# Fitting a minibinder to a charged surface on a DUF5069 protein

How does a small protein grip a surface where acidic, basic and oily side chains sit close together? Charged groups give up favorable contacts with water as they are buried, and the binder must repay that cost. Here the target is a DUF5069 domain-containing protein from Puniceicoccaceae bacterium 5H, and the binder has 64 residues.

Target sequence: MAYPTSPYITTGGLVYFARMISKIQLFATGELPPEYHANRGVRGDGVLCDYLDVDYAQLEQTVLDRELDAEQALAWCYEQRGGPLSQPRIKVWNDFISKRGWNDDRAPSLLEEIRASGFEGRGIQTVFEYMAHDEGHEIPERA

Starting binder: MTPEEIRAMSGRQAEDAIKKLIPVLTPAKQRHFSERLREANGDRDKLVSVLLDIVYVMEHSDYR

A model of the two together, with the target as the first chain:
Amino acid sequence: MAYPTSPYITTGGLVYFARMISKIQLFATGELPPEYHANRGVRGDGVLCDYLDVDYAQLEQTVLDRELDAEQALAWCYEQRGGPLSQPRIKVWNDFISKRGWNDDRAPSLLEEIRASGFEGRGIQTVFEYMAHDEGHEIPERA
Amino acid sequence: MTPEEIRAMSGRQAEDAIKKLIPVLTPAKQRHFSERLREANGDRDKLVSVLLDIVYVMEHSDYR
């Protein structure tokens, strides 16, 4: 079993995308932990695919059929959508998703997740930080 | 299963459910909940609390 790529890792400047691709690859090899199986193509994956105007199932099929890495998969997404995301749109996605759980409608449930998991006192403020503590990823230093 | 169904469980029912669910969690959560299972020591109210927390973290896994 292997954990997905950190949500902080970027592909073409876009956070989370490499994680989505790694879940596709790990699931296909039987290495994705069962806890993650129901989240494939929905939730964060679904929001990102909608933002990119691509179909998750088609992306998944293409990644596996052509053995694409994250960079190649993003290039394919950009071909499907008719061009790359502009820098402002990348910034909007990155700022939204990397701060999810801080001062937004996800905050109450994140706080309860932190309590239920025994992660109190770690300074976790976002879902990305929660995942990093849960999976053992580095958290980028805040400027 | 719903929080109402869980709160209606016996201690044995809750303990059996906890043991089935722990293996599907991350190692960090497995260690945490295994310790809480041991600390509960068969206490029905503590077991129900552990199970409620497990189900909660599983339902709110939406960016994993």

All structures here are computed, so every effect on binding is a prediction rather than a measurement. Each mutant is built on, and compared with, the best design so far: the incumbent. Substitutions always refer to the binder.

## The tail and the end of helix 2

What do D53→E and R64→Y do together?

Prediction: The mutant is expected to be a much weaker binder. In helix 4, E53 keeps the salt bridge to target R115. At the C-terminus, Y64 trades arginine's salt bridges with target E35 and D134 for packing and a hydrogen bond to D134. Binder R36 also loses its hydrogen bond to target A116. Neither substitution can be blamed alone.

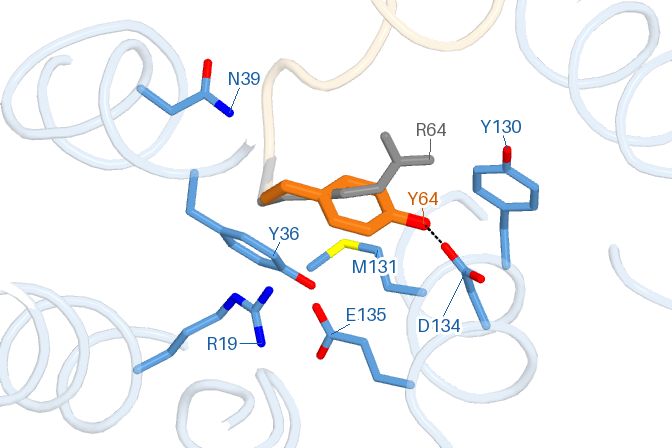
R64→Y near target Y36, Y130, M131 and D134, with the old side chain gray, the new one orange and target residues blue. The close-ups each come from a single predicted structure, whose polar contacts are dashed; the text follows the consensus of the predictions, so the two can differ.

What about L25→V with R64→E?

Prediction: Affinity is expected to stay about the same. Loop residue V25 packs against target E35, which leucine only grazed. E64 leaves arginine's partners for a salt bridge with target R100, while binder D62 loses its bridge to target R106. Gains and losses may cancel.

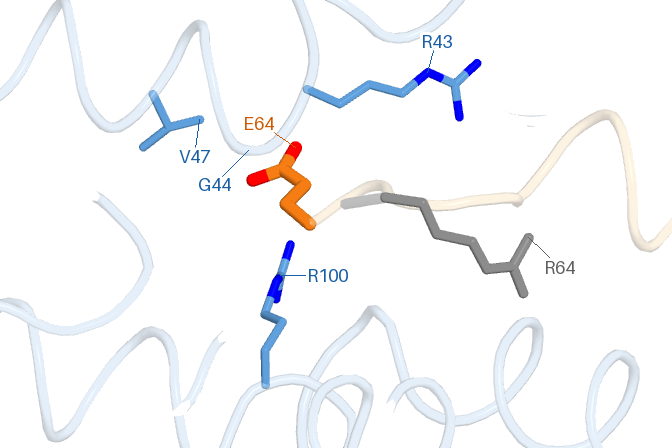
R64→E near target R43, G44 and R100, with the old binder overlaid on the new pose.

And R64→Q alone?

Prediction: This substitution is expected to enhance affinity, and the mutant becomes the incumbent. Glutamine keeps the backbone hydrogen bond to target K23 and the packing on Y36 and M131. It gives up the salt bridges but hydrogen-bonds to target D134. A neutral amide may be cheaper to bury here than arginine.

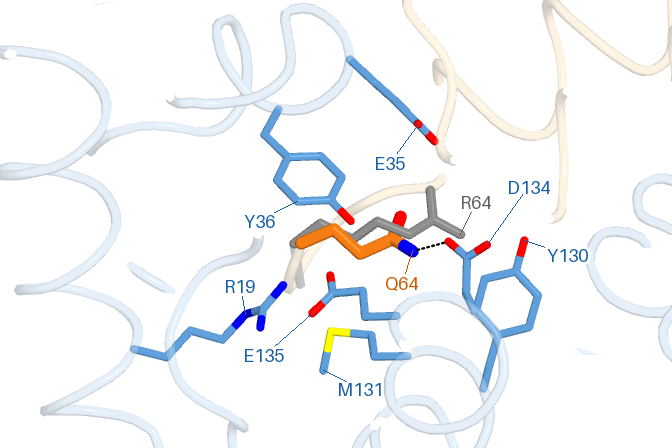
R64→Q near target E35, Y36, M131 and D134.

Does V24→N matter in helix 2?

Prediction: Little change in affinity is expected. Asparagine still rests on target P34, although valine's backbone hydrogen bond to target E35 disappears. This contact seems to tolerate a polar side chain.

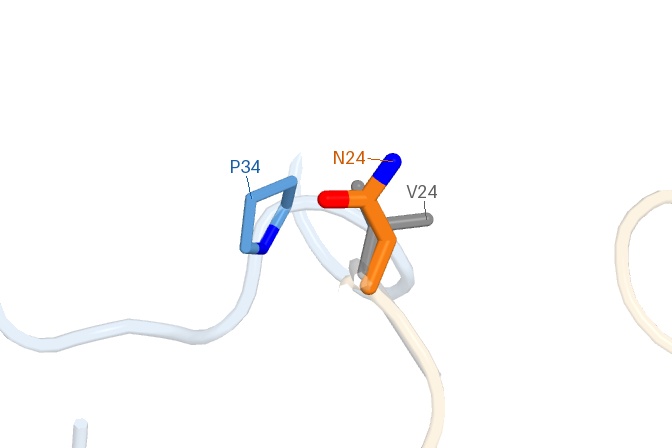
V24→N beside target P34.

## Charges along helices 3 and 4

What follows from K29→D in helix 3?

Prediction: The predicted effect is strongly negative, and the mutant's pose is uncertain. Lysine forms salt bridges with target E35 and D134. Aspartate would face those acids with a negative charge of its own, a likely source of repulsion.

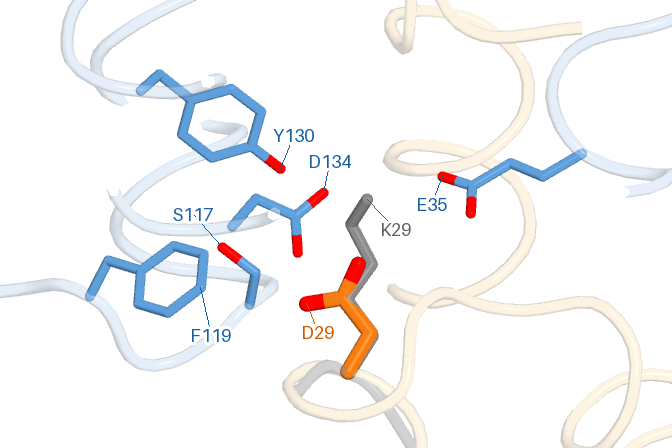
K29→D near target E35 and D134, with the mutant overlaid on the earlier pose.

How does H60→E fare in helix 4?

Prediction: It is expected to reduce affinity sharply, with no reliable pose emerging. Histidine packs on target E113 while its backbone hydrogen-bonds to target R106. Glutamate would plausibly be repelled by E113.

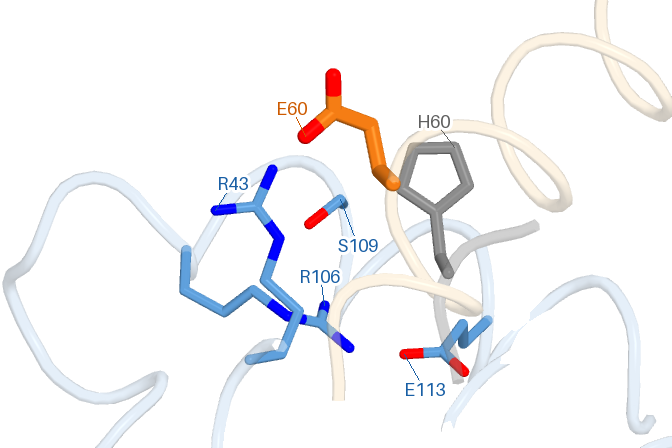
H60→E near target R106, S109 and E113.

What about E59→K next door?

Prediction: This mutant is expected to be a weaker binder. The backbone of E59 hydrogen-bonds to target R43, whereas K59 makes no lasting contact, and binder D62 now pairs with R43. A positive charge may be unwelcome near that arginine.

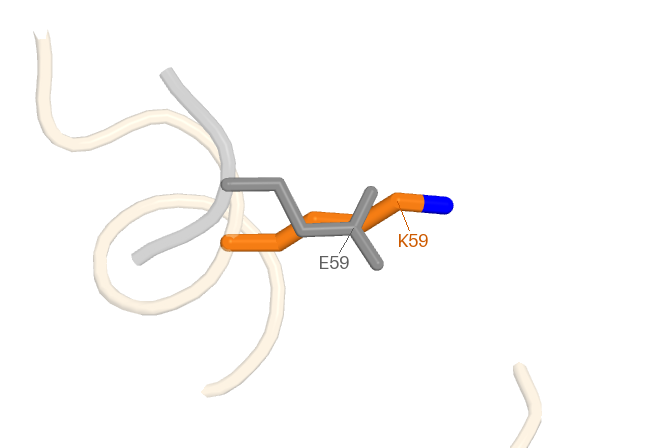
E59→K, with no target residue close enough to draw.

What happens with K29→R and F33→Y?

Prediction: The predicted effect is strongly negative. R29 keeps the salt bridges and adds a hydrogen bond to target Y130. Y33 swaps packing on target A116 for a hydrogen bond to its backbone. Elsewhere, binder S61 loses a hydrogen bond to target N39. These contacts do not readily explain so large a drop or identify its source.

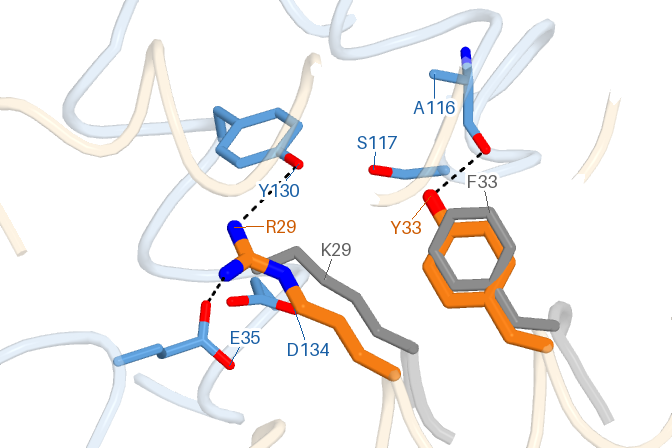
K29→R and F33→Y near target E35, A116, Y130 and D134.

## The rim and the tail's aromatic pocket

How do V24→I and E59→L compare with the incumbent?

Prediction: The mutant is expected to bind about as well. I24 still packs on target P34, and both positions keep their backbone hydrogen bonds, to target E35 and R43 respectively. Such bonds need no particular side chain, which may explain the tolerance.

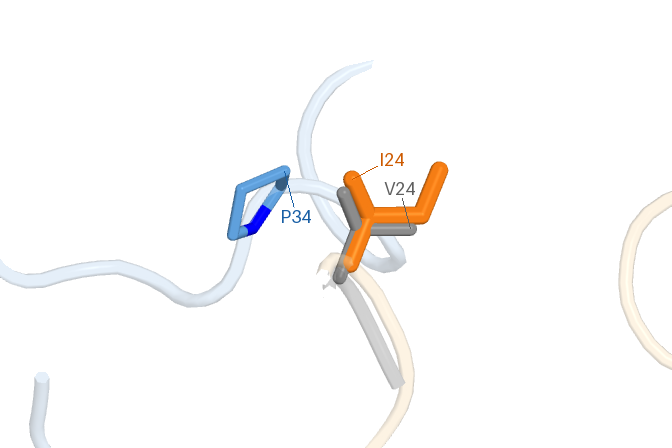
V24→I beside target P34.

What about L25→N with Q64→F?

Prediction: The pair is expected to reduce affinity. N25 only brushes target E35, where leucine packed. F64 moves into the pocket lined by target I97, V127 and M131, which binder Y63 occupies in the incumbent. Binder T26 and K29 lose a hydrogen bond and a salt bridge, respectively, to target E35. Either substitution could be responsible.

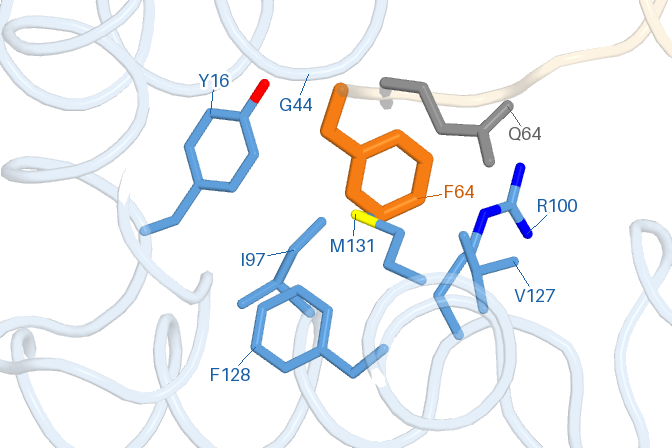
Q64→F near target Y16, I97, V127 and M131, with the old binder overlaid on the new pose.

What do A28→L and E35→R do in helix 3?

Prediction: The mutant is expected to be a stronger binder, and both substitutions carry forward. Alanine touches only target F119, while leucine also reaches H133 and D134. Binder position 35 has no persistent contact before or after. Leucine's broader packing is a plausible cause, though the charge reversal could contribute.

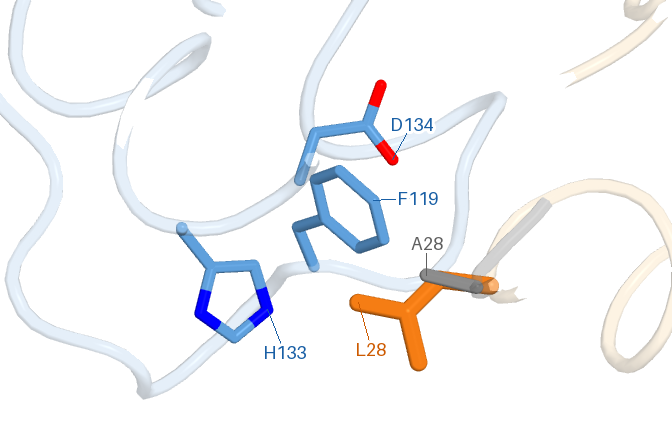
A28→L near target F119, H133 and D134.

What is the effect of Y56→D with Y63→H?

Prediction: A large loss of affinity is expected. In helix 4, Y56 lies across target S109, E112 and E113; aspartate loses that packing and puts like charge beside E112. In the tail, H63 keeps contact with target Y16 and M131 but loses G44, I97, R100 and V127. Both changes could hurt.

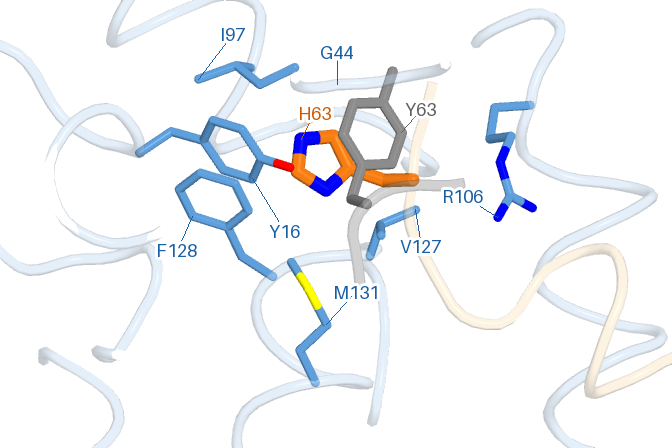
Y63→H near target Y16, I97, V127 and M131.

## The helices and the loop around position 26

How do R38→K and V57→P fare?

Prediction: The mutant is expected to bind far more weakly, and its placement is unreliable. R38, in helix 3, has no stable target contact, while V57 packs on target A116. Proline lacks the backbone NH that a helix uses and may distort helix 4, though it is not tested alone.

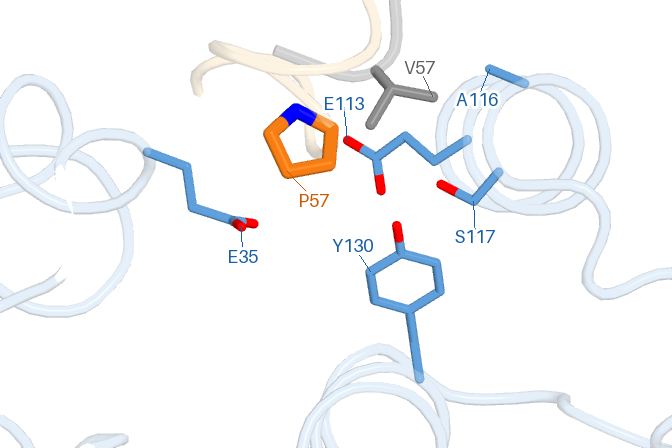
V57→P near target E113, A116 and S117.

What about T26→H with Y56→T?

Prediction: The predicted effect is strongly negative. H26 keeps the loop's hydrogen bonds to target E35 and D134 and adds one to Y3, but binder L28 loses its packing on target F119, H133 and D134. T56 touches target E112 and A116, giving up S109 and E113. Displacing the leucine and removing the tyrosine could each be costly.

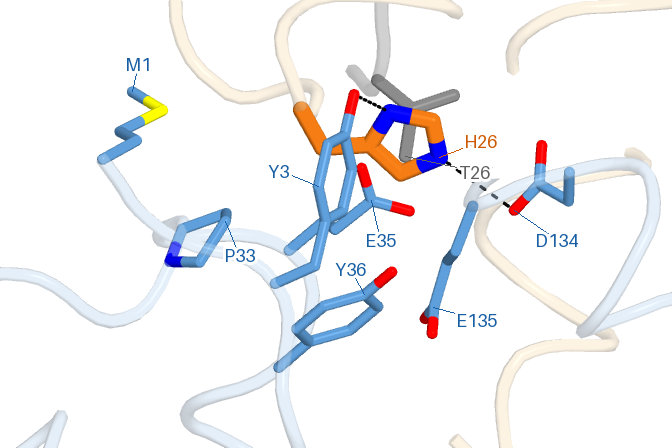
T26→H near target Y3, E35, Y36 and D134.

Does V24→M make a difference?

Prediction: The predicted effect is roughly neutral. Methionine keeps valine's packing on target P34 and its backbone hydrogen bond to target E35. The extra length finds no new partner.

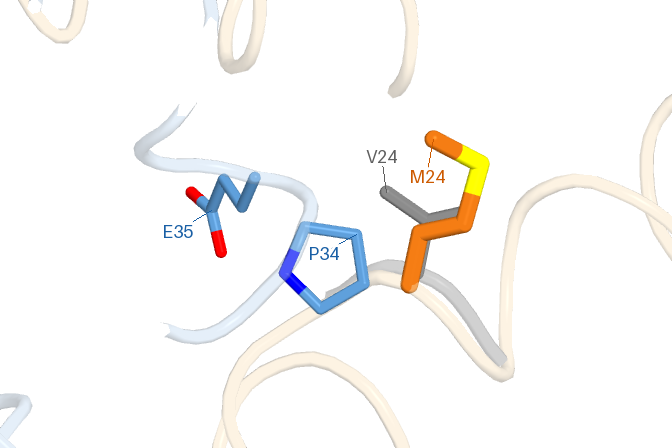
V24→M beside target P34 and E35.

What does P27→K do at the start of helix 3?

Prediction: It is expected to enhance affinity, making this mutant the incumbent. Proline packs on target Y3, whereas K27 hydrogen-bonds to it through the backbone. Removing proline frees a backbone NH, which may explain the gain, even though binder V57 loses contact with target A116 and Q64 loses its bond to target D134.

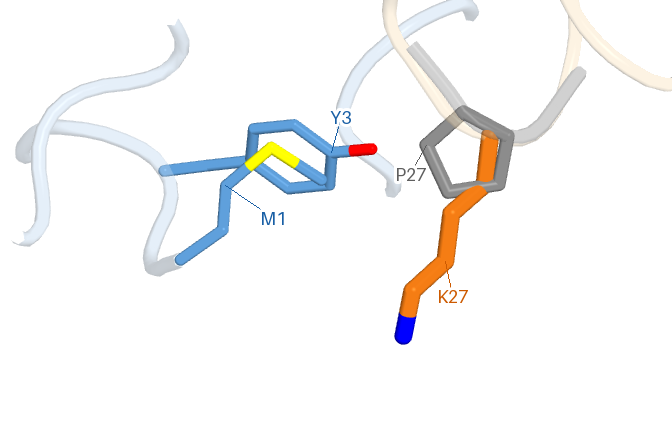
P27→K near target M1 and Y3.

And L25→K in the neighboring loop?

Prediction: This substitution is expected to reduce affinity greatly, leaving the pose in doubt. Leucine packs on target E35, and lysine might seem a natural partner for that acid. The contacts do not explain the loss; perhaps leucine helps hold the loop's shape.

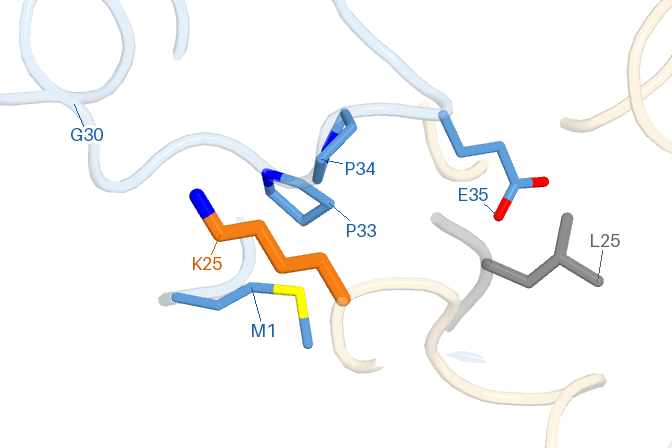
L25→K near target P33, P34 and E35, with the mutant overlaid on the earlier pose.

## Backbone contacts with target R43 and Y3

What follows from E59→N?

Prediction: Affinity is expected to hold steady. Asparagine preserves the backbone hydrogen bond to target R43, as leucine did. Negative charge seems dispensable here, and only lysine has broken the contact.

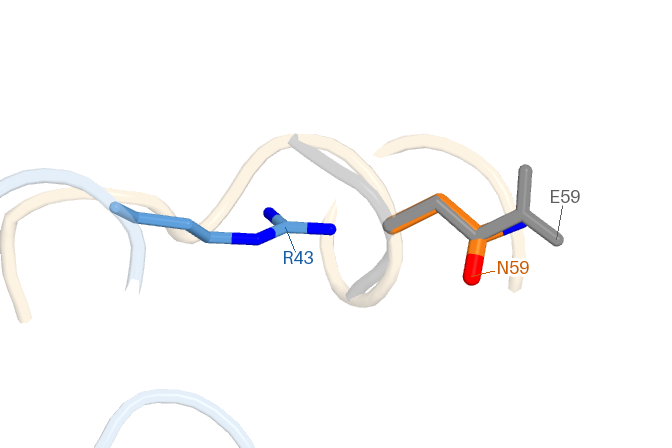
E59→N beside target R43.

What about K27→D?

Prediction: Essentially no change in affinity is expected. Aspartate keeps the backbone hydrogen bond to target Y3. Since opposite charges serve similarly, the earlier gain probably comes from replacing proline.

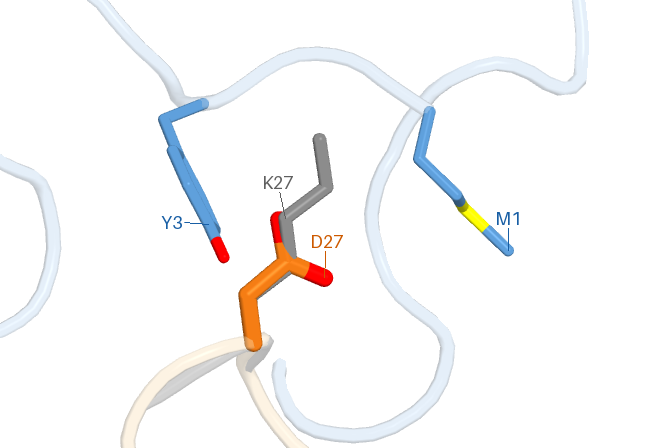
K27→D near target M1 and Y3.

## What this target wants

The best design carries P27→K, A28→L, E35→R and R64→Q. Its modelled interface is confident, and it is expected to be a much stronger binder than the starting design.

Final binder: MTPEEIRAMSGRQAEDAIKKLIPVLTKLKQRHFSRRLREANGDRDKLVSVLLDIVYVMEHSDYQ

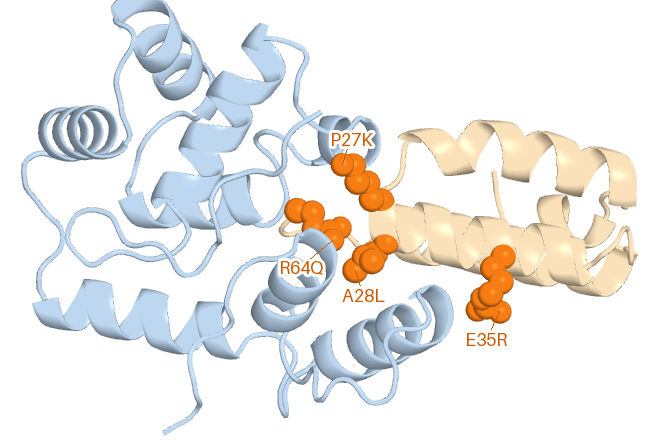
The final complex, with the target pale blue, the binder pale orange and side chains that differ from the start as orange spheres.

Around the start of helix 3, the predictions favor lysine at binder position 29, between target E35 and D134, and threonine at 26, hydrogen-bonded to the same residues. They favor a nonpolar side chain at 25, a free backbone NH at 27 for target Y3, and leucine at 28 against target F119, though that leucine is only tested alongside E35→R.

In helix 4 and the tail, they favor keeping binder Y56 and H60 against target E113 and its neighbors, Y63 in the pocket by target I97 and V127, and a neutral glutamine at 64. The support for the tyrosines comes from paired substitutions.

Binder positions 24 and 59 accept varied side chains. The predictions argue against acids at 29 and 60, lysine at 25 and 59, and, less certainly, proline within helix 4 or an aromatic ring at 64.